# Tuning an Antibody Against Prophage Tail Protein X

Our target was the P2-like prophage tail protein X from Paraburkholderia.

Target sequence: MAKTIRTSDGDVLDELCYAFYGSLAGVVEAVYEANPGLAARTQPFAAGILITLPDLDVQRDEPVQLWT

Starting antibody Fv, numbered sequentially along each chain: VH: QVQLQQSGPRLVRPSQTLSLTCAISGDSITNTDYAWSWIRQSPSRGLEWLGRTSYDSGWRNDYAVSVKSRITVNPDTSRNQFTLQLNSVTPEDTALYYCARELDTDVEIYIDYWGQGTLVTVSS VL: QSALTQPASVSGSPGQSITISCTGTSSGGVYLVGVTWYQQHPDKAPKVLLYYASDRPSGVSSRFSGSKSGNTASLTISGLQAEDQADYHCSSIVGGGKWVFGGGTKLTVL

Every structure and binding change here was predicted by computer rather than observed in an experiment.

## 1. Heavy Ser54 to Tyr

We began in CDR-H2, where heavy Ser54, which had no lasting contact with the target, became Tyr. The predicted effect was strongly negative. The variant could not be placed reliably on the target, so no contacts explained the loss, and the starting design remained the incumbent.

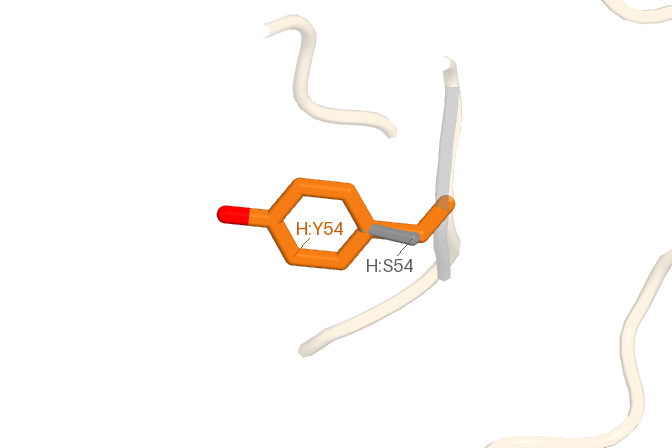
Heavy Ser54 to Tyr is overlaid on the earlier pose, old side chain gray and new orange, with no target residue (blue in other close-ups) near enough to draw. Throughout, dashed lines are the polar contacts of just the one model drawn; the description keeps to bonds found in a majority of the models.

## 2. Heavy Asp104 to Gly and light Ala53 to Tyr

Next, heavy Asp104, salt-bridged to target Lys3, became Gly, while light Ala53, which grazed target Ser8, became Tyr. The pair was predicted to impair binding and was dropped.

The tyrosine rested against target Ser8, but light Tyr52 lost its backbone hydrogen bond to that residue, and the glycine only brushed target Lys3. Losing the salt bridge may have outweighed the contacts gained elsewhere.

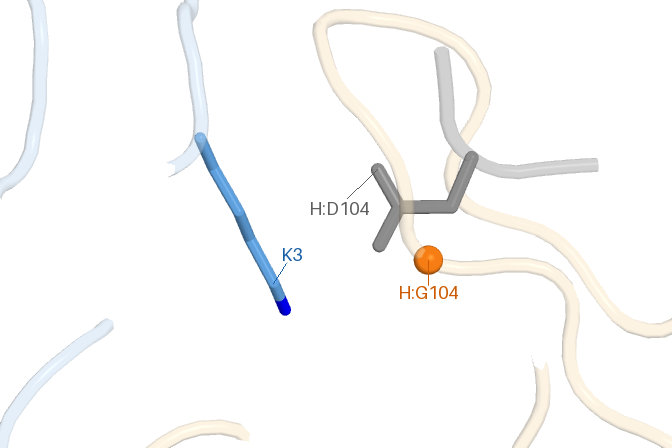
Heavy Asp104 to Gly is shown beside target Lys3.

## 3. Heavy Asp56 to Met and heavy Ile109 to Asp

Heavy Asp56, hydrogen-bonded to the backbone of target Met1 and near the like charge of target Asp55, became Met. Heavy Ile109, which leaned on target Phe20, became Asp. The result was a predicted loss, and the incumbent stayed.

In a shifted pose, the new aspartate paired with target Lys3, and the methionine touched target Met1 without the hydrogen bond. Better charge matching apparently did not repay the lost hydrogen bond and hydrophobic contact.

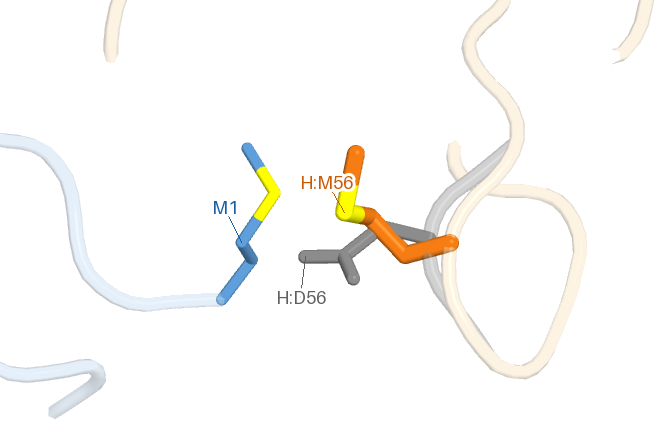
Heavy Asp56 to Met appears with target Met1, the old binder overlaid on the new pose.

## 4. Light Leu32 to Lys and light Gly96 to Phe

Light Leu32, in faint contact with target Asp11, became Lys, and light Gly96, which shared a backbone hydrogen bond with target Ala19, became Phe. This variant was predicted to impair binding severely and was discarded.

The lysine formed a salt bridge with target Glu15, and the phenylalanine met target Lys3 and Tyr21. But the pose moved and the glycine's hydrogen bond vanished, suggesting that the new contacts came at the expense of the original fit.

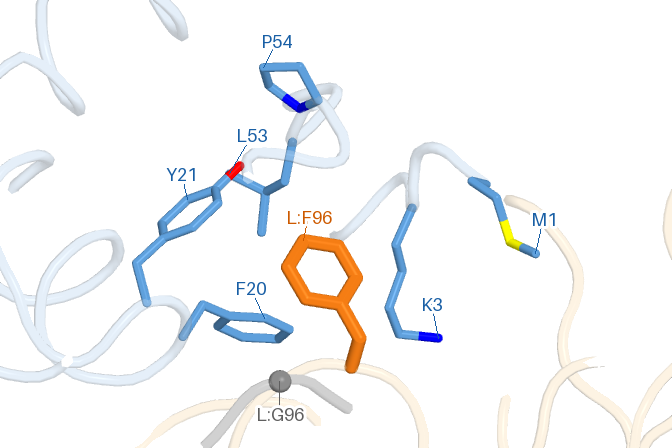
Light Gly96 to Phe is shown with target residues including Lys3, Phe20 and Tyr21, the old binder overlaid on the new pose.

## 5. Light Val94 to Pro

In CDR-L3, light Val94, which just reached target Ala19, became Pro. The predicted loss was large, so valine stayed. No dependable pose emerged to explain it. Proline restricts the backbone and removes an amide hydrogen, so it may have distorted a loop that bound largely through its main chain.

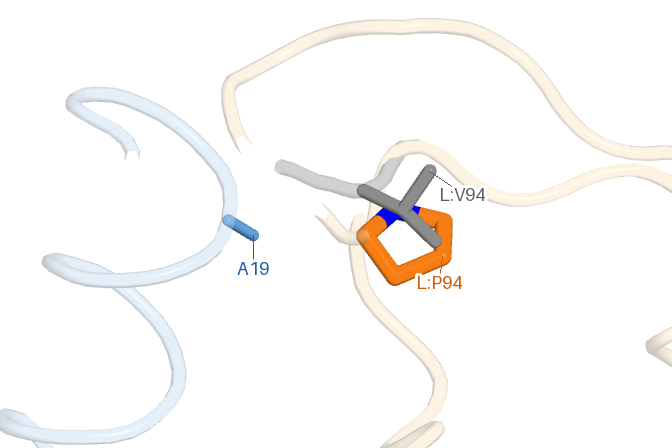
Light Val94 to Pro is overlaid on the earlier pose beside target Ala19.

## 6. Light Val94 to Ser

The same light Val94, at the edge of target Ala19, now became Ser. The predicted effect was positive, and this variant became the incumbent.

Serine itself still only grazed target Ala19. However, light Gly97 gained a backbone hydrogen bond with target Phe20, and heavy Asp56 no longer sat near target Asp55. The benefit was probably indirect, with a small, polar residue letting the loop settle in a way that valine and proline did not.

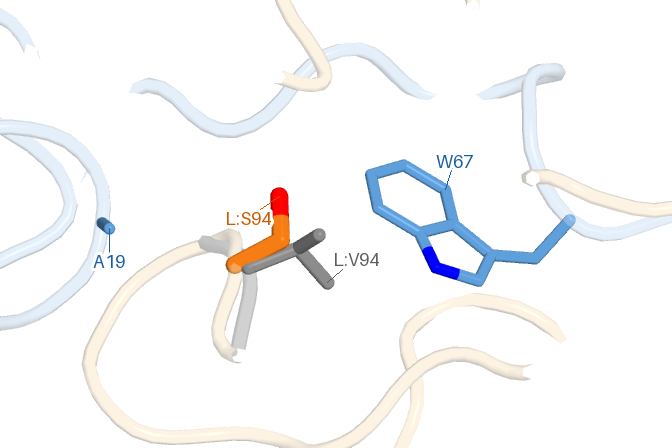
Light Val94 to Ser is shown with target Ala19 and Trp67.

## 7. Heavy Leu103 to Ile and light Gly34 to Leu

Heavy Leu103 became Ile and light Gly34 became Leu; neither had been in regular contact with the target. Together they were predicted to improve binding, and both were carried forward.

The new leucine reached from CDR-L1 to target Phe20, while heavy Ile103 made no stable contact. Heavy Ile109 and light Ile93 lost their packing against that same ring. Leucine suits an aromatic surface and plausibly supplied the gain, although neither substitution was tried alone.

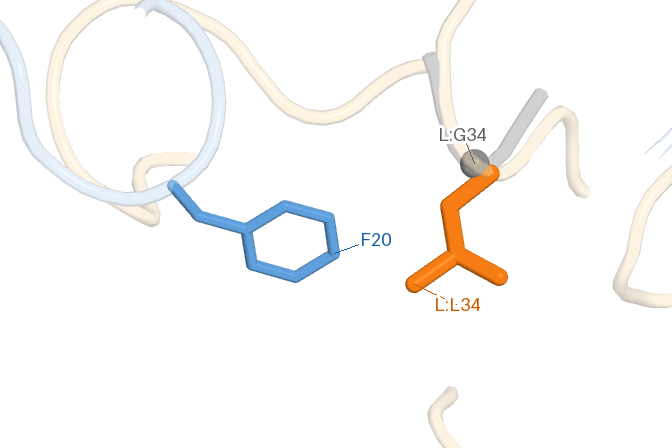
Light Gly34 to Leu is shown next to target Phe20.

## 8. Light Gly29 to Asp and light Gly95 to Arg

Light Gly29, which skimmed target Tyr18, became Asp. Light Gly95, which lightly touched target Tyr18, Ala19, Gly22 and Arg60, became Arg. A large predicted loss left the incumbent in place.

There was no trustworthy pose to inspect. One possibility is that charged side chains did not fit where glycines had lain close to the target's helix.

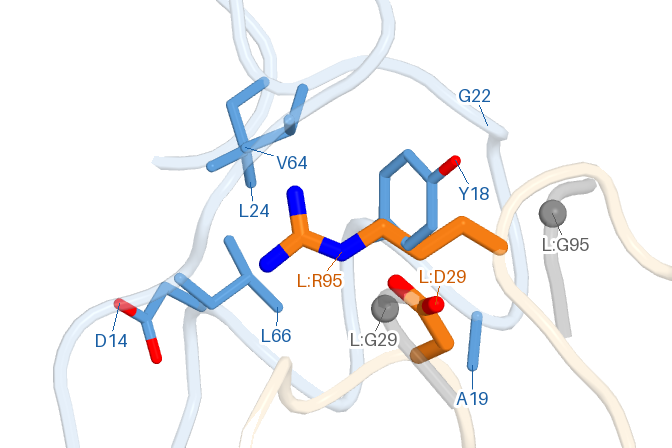
Light Gly29 to Asp and light Gly95 to Arg are overlaid on the earlier pose, with target residues including Tyr18, Ala19 and Gly22.

## 9. Light Ser26 to Ala and light Ser27 to Arg

In CDR-L1, light Ser26 became Ala and light Ser27 became Arg, both at positions without persistent target contact. Predicted binding was essentially unchanged, and neither was kept.

The new residues also stayed off the target, which probably explained the tolerance. Light Tyr31 gained a hydrogen bond to the backbone of target Gly10, and light Ile93 regained target Phe20, without evident benefit.

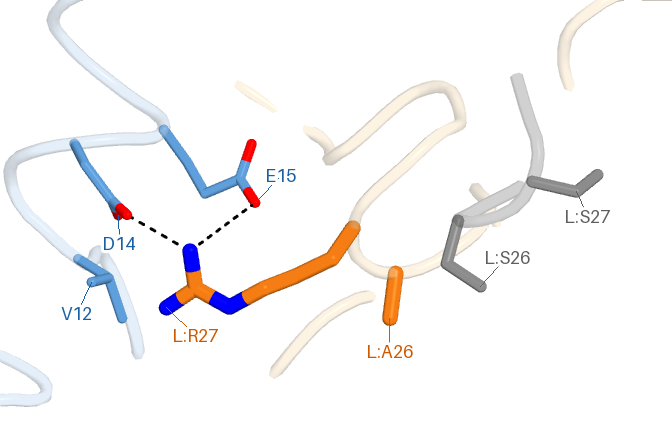
Light Ser26 to Ala and light Ser27 to Arg appear with target Val12, Asp14 and Glu15, the old binder overlaid on the new pose.

## 10. Light Ile93 to Glu and light Gly95 to Lys

Light Ile93, resting on target Ala19, became Glu, while light Gly95, brushing the target around Tyr18, became Lys. The predicted effect was sharply negative, and the incumbent held.

The variant found no convincing pose, so the cause remained uncertain. A charge against a hydrophobic patch could have been costly, as could a long side chain in the glycine's place.

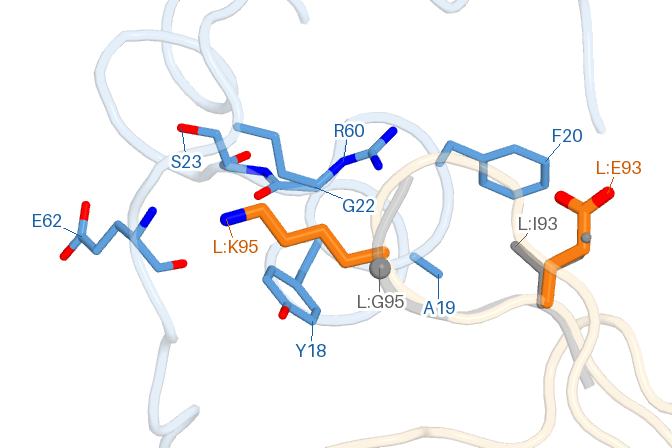
Light Ile93 to Glu and light Gly95 to Lys are overlaid on the earlier pose, with target residues including Tyr18, Ala19 and Phe20.

## 11. Light Tyr52 to Gln and light Gly97 to Gln

Light Tyr52 had lain against target Arg6 and made hydrogen bonds with target Arg6 and Ser8. Light Gly97 had shared a backbone hydrogen bond with target Ala19. Both became Gln. The result was a predicted gain and a new incumbent.

Light Gln52 let go of the target, while light Gln97 preserved the backbone bond. The pose shifted: heavy Val107 lost its hydrogen bond to target Arg6, but heavy Asp106 gained one with the backbone of target Thr4, as did light Tyr31 with target Gly10. Heavy Ile109 also met target Lys3. This reseating may have mattered more than either glutamine's own contacts.

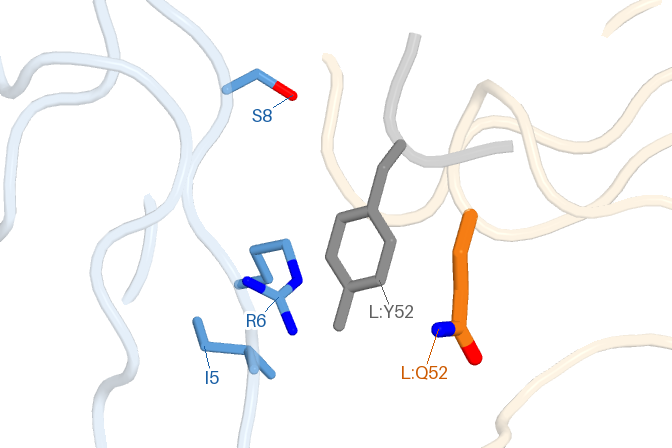
Light Tyr52 to Gln is shown with target Ile5, Arg6 and Ser8.

## 12. Heavy Asp104 to Tyr and heavy Thr105 to Ser

Back in CDR-H3, heavy Asp104, the salt-bridge partner of target Lys3, became Tyr. Heavy Thr105, which grazed target Met1 and Lys3, became Ser. The pair was predicted to impair binding greatly and was set aside.

The tyrosine offered target Lys3 only a backbone hydrogen bond. The pose changed, and hydrogen bonds to target Thr4, Gly10 and Asp11 disappeared. As in the second variant, removing the acid was a likely cause, though again it was not isolated.

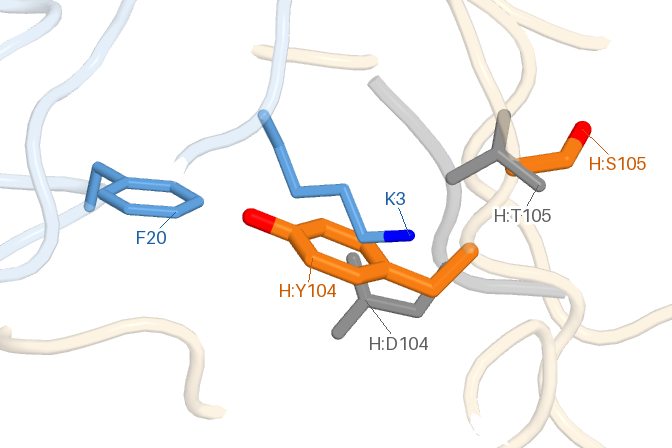
Heavy Asp104 to Tyr and heavy Thr105 to Ser appear with target Lys3 and Phe20, the old binder overlaid on the new pose.

## 13. Heavy Asp106 to Ser

Heavy Asp106, which sat against target Met1 and shared a backbone hydrogen bond with target Thr4, became Ser. The predicted effect was neutral, so aspartate stayed. Serine reproduced both contacts, suggesting that this position depended on its backbone placement more than its charge.

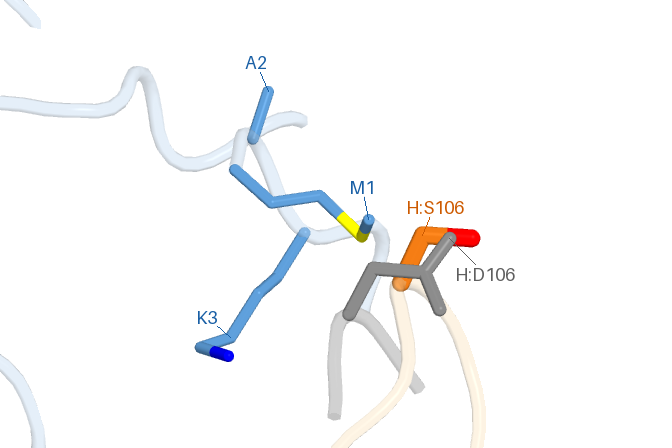
Heavy Asp106 to Ser is shown with target Met1, Ala2 and Lys3.

## 14. Light Ile93 to Leu and light Gln97 to Met

Light Ile93, by now touching both target Ala19 and Phe20, became Leu. Light Gln97, backbone-bonded to target Ala19, became Met. Predicted binding stayed about level, and the incumbent was retained.

The leucine kept only target Phe20, while the methionine held the backbone bond and added packing against target Lys3 and Phe20. These changes may have offset each other, or simply mattered little.

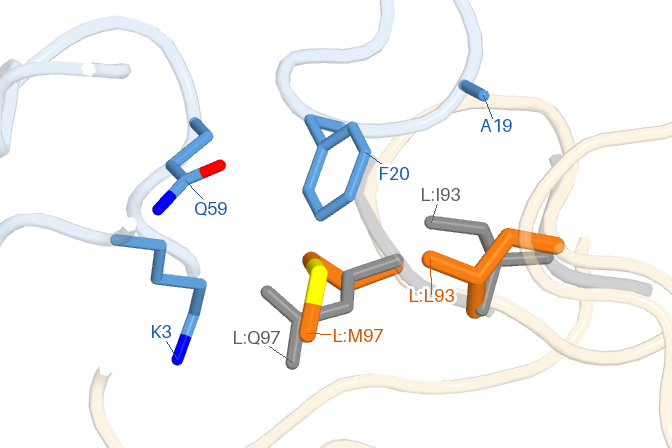
Light Ile93 to Leu and light Gln97 to Met are shown with target Lys3, Ala19, Phe20 and Gln59.

## 15. Light Gly95 to Pro and light Gly96 to Glu

Light Gly95, which skimmed target Tyr18, Ala19 and Gly22, became Pro. Light Gly96, backbone-bonded to target Tyr18 and Ala19, became Glu. The predicted loss was large, and both glycines stayed.

The proline pressed against target Tyr18, and the glutamate formed a salt bridge with target Arg60, but the backbone bond to target Tyr18 was gone. The loop may have needed conformations that glycine adopts most easily.

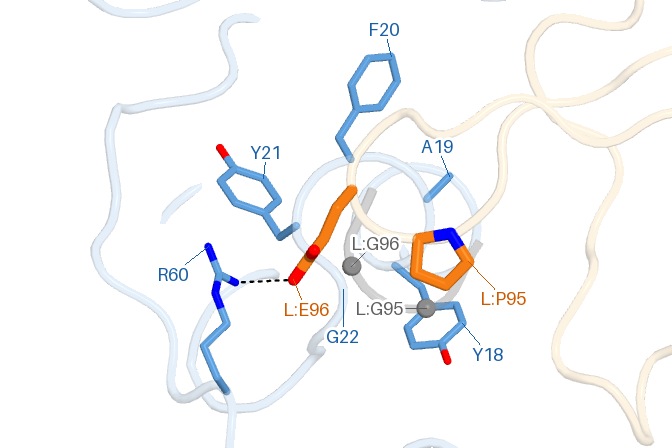
Light Gly95 to Pro and light Gly96 to Glu are shown with target residues including Tyr18, Ala19 and Arg60.

## 16. Heavy Arg60 to Ser and light Gly95 to Arg

Heavy Arg60, which had no sustained target contact, became Ser, and light Gly95, just touching target Tyr18, Ala19 and Gly22, became Arg. The predicted effect was strongly negative, and neither was adopted.

The new arginine lay against target Tyr18, but the pose shifted and light Tyr31 lost its hydrogen bonds to target Gly10 and Asp11. Added bulk in CDR-L3 may have levered CDR-L1 out of position.

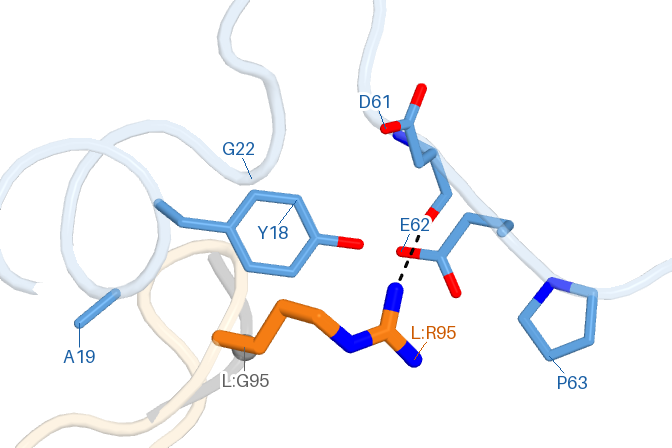
Light Gly95 to Arg appears with target residues including Tyr18, Ala19 and Gly22, the old binder overlaid on the new pose.

## What the predictions favored

The best design was variant 11, with a large predicted gain over the start. It carried heavy Leu103 to Ile and, in the light chain, Gly34 to Leu, Tyr52 to Gln, Val94 to Ser and Gly97 to Gln.

Final sequence: VH: QVQLQQSGPRLVRPSQTLSLTCAISGDSITNTDYAWSWIRQSPSRGLEWLGRTSYDSGWRNDYAVSVKSRITVNPDTSRNQFTLQLNSVTPEDTALYYCAREIDTDVEIYIDYWGQGTLVTVSS VL: QSALTQPASVSGSPGQSITISCTGTSSGGVYLVLVTWYQQHPDKAPKVLLYQASDRPSGVSSRFSGSKSGNTASLTISGLQAEDQADYHCSSISGGQKWVFGGGTKLTVL

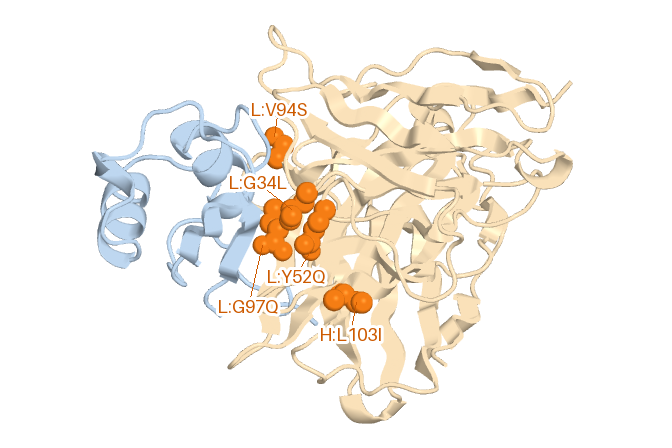
The final complex is shown with the target pale blue, the binder pale orange and the substituted side chains as orange spheres.

So what did this target want? At the target's helix, the predictions favored aliphatic side chains around Leu16, Ala19 and Phe20, supplied by light Val33, Leu34 and Ile93 and heavy Ile109. They also favored a close backbone fit against target Tyr18 and Ala19, with serine at light 94 and glycines at light 95 and 96. Light 97 accepted longer side chains while keeping its backbone bond.

Around that patch, the favored design used polar anchors. Heavy Asp104 paired with target Lys3, the backbone of heavy Asp106 held target Thr4, light Tyr31 and Lys68 engaged target Asp11, and light Ser69 and Gly70 bonded to target Asp9.

The predictions argued against tyrosine at heavy 54 and proline at light 94. On the less certain evidence of paired substitutions, they also argued against removing the acid at heavy 104, putting acids at heavy 109 or light 93, and replacing light Gly95 or Gly96, even when the replacement offered a new salt bridge.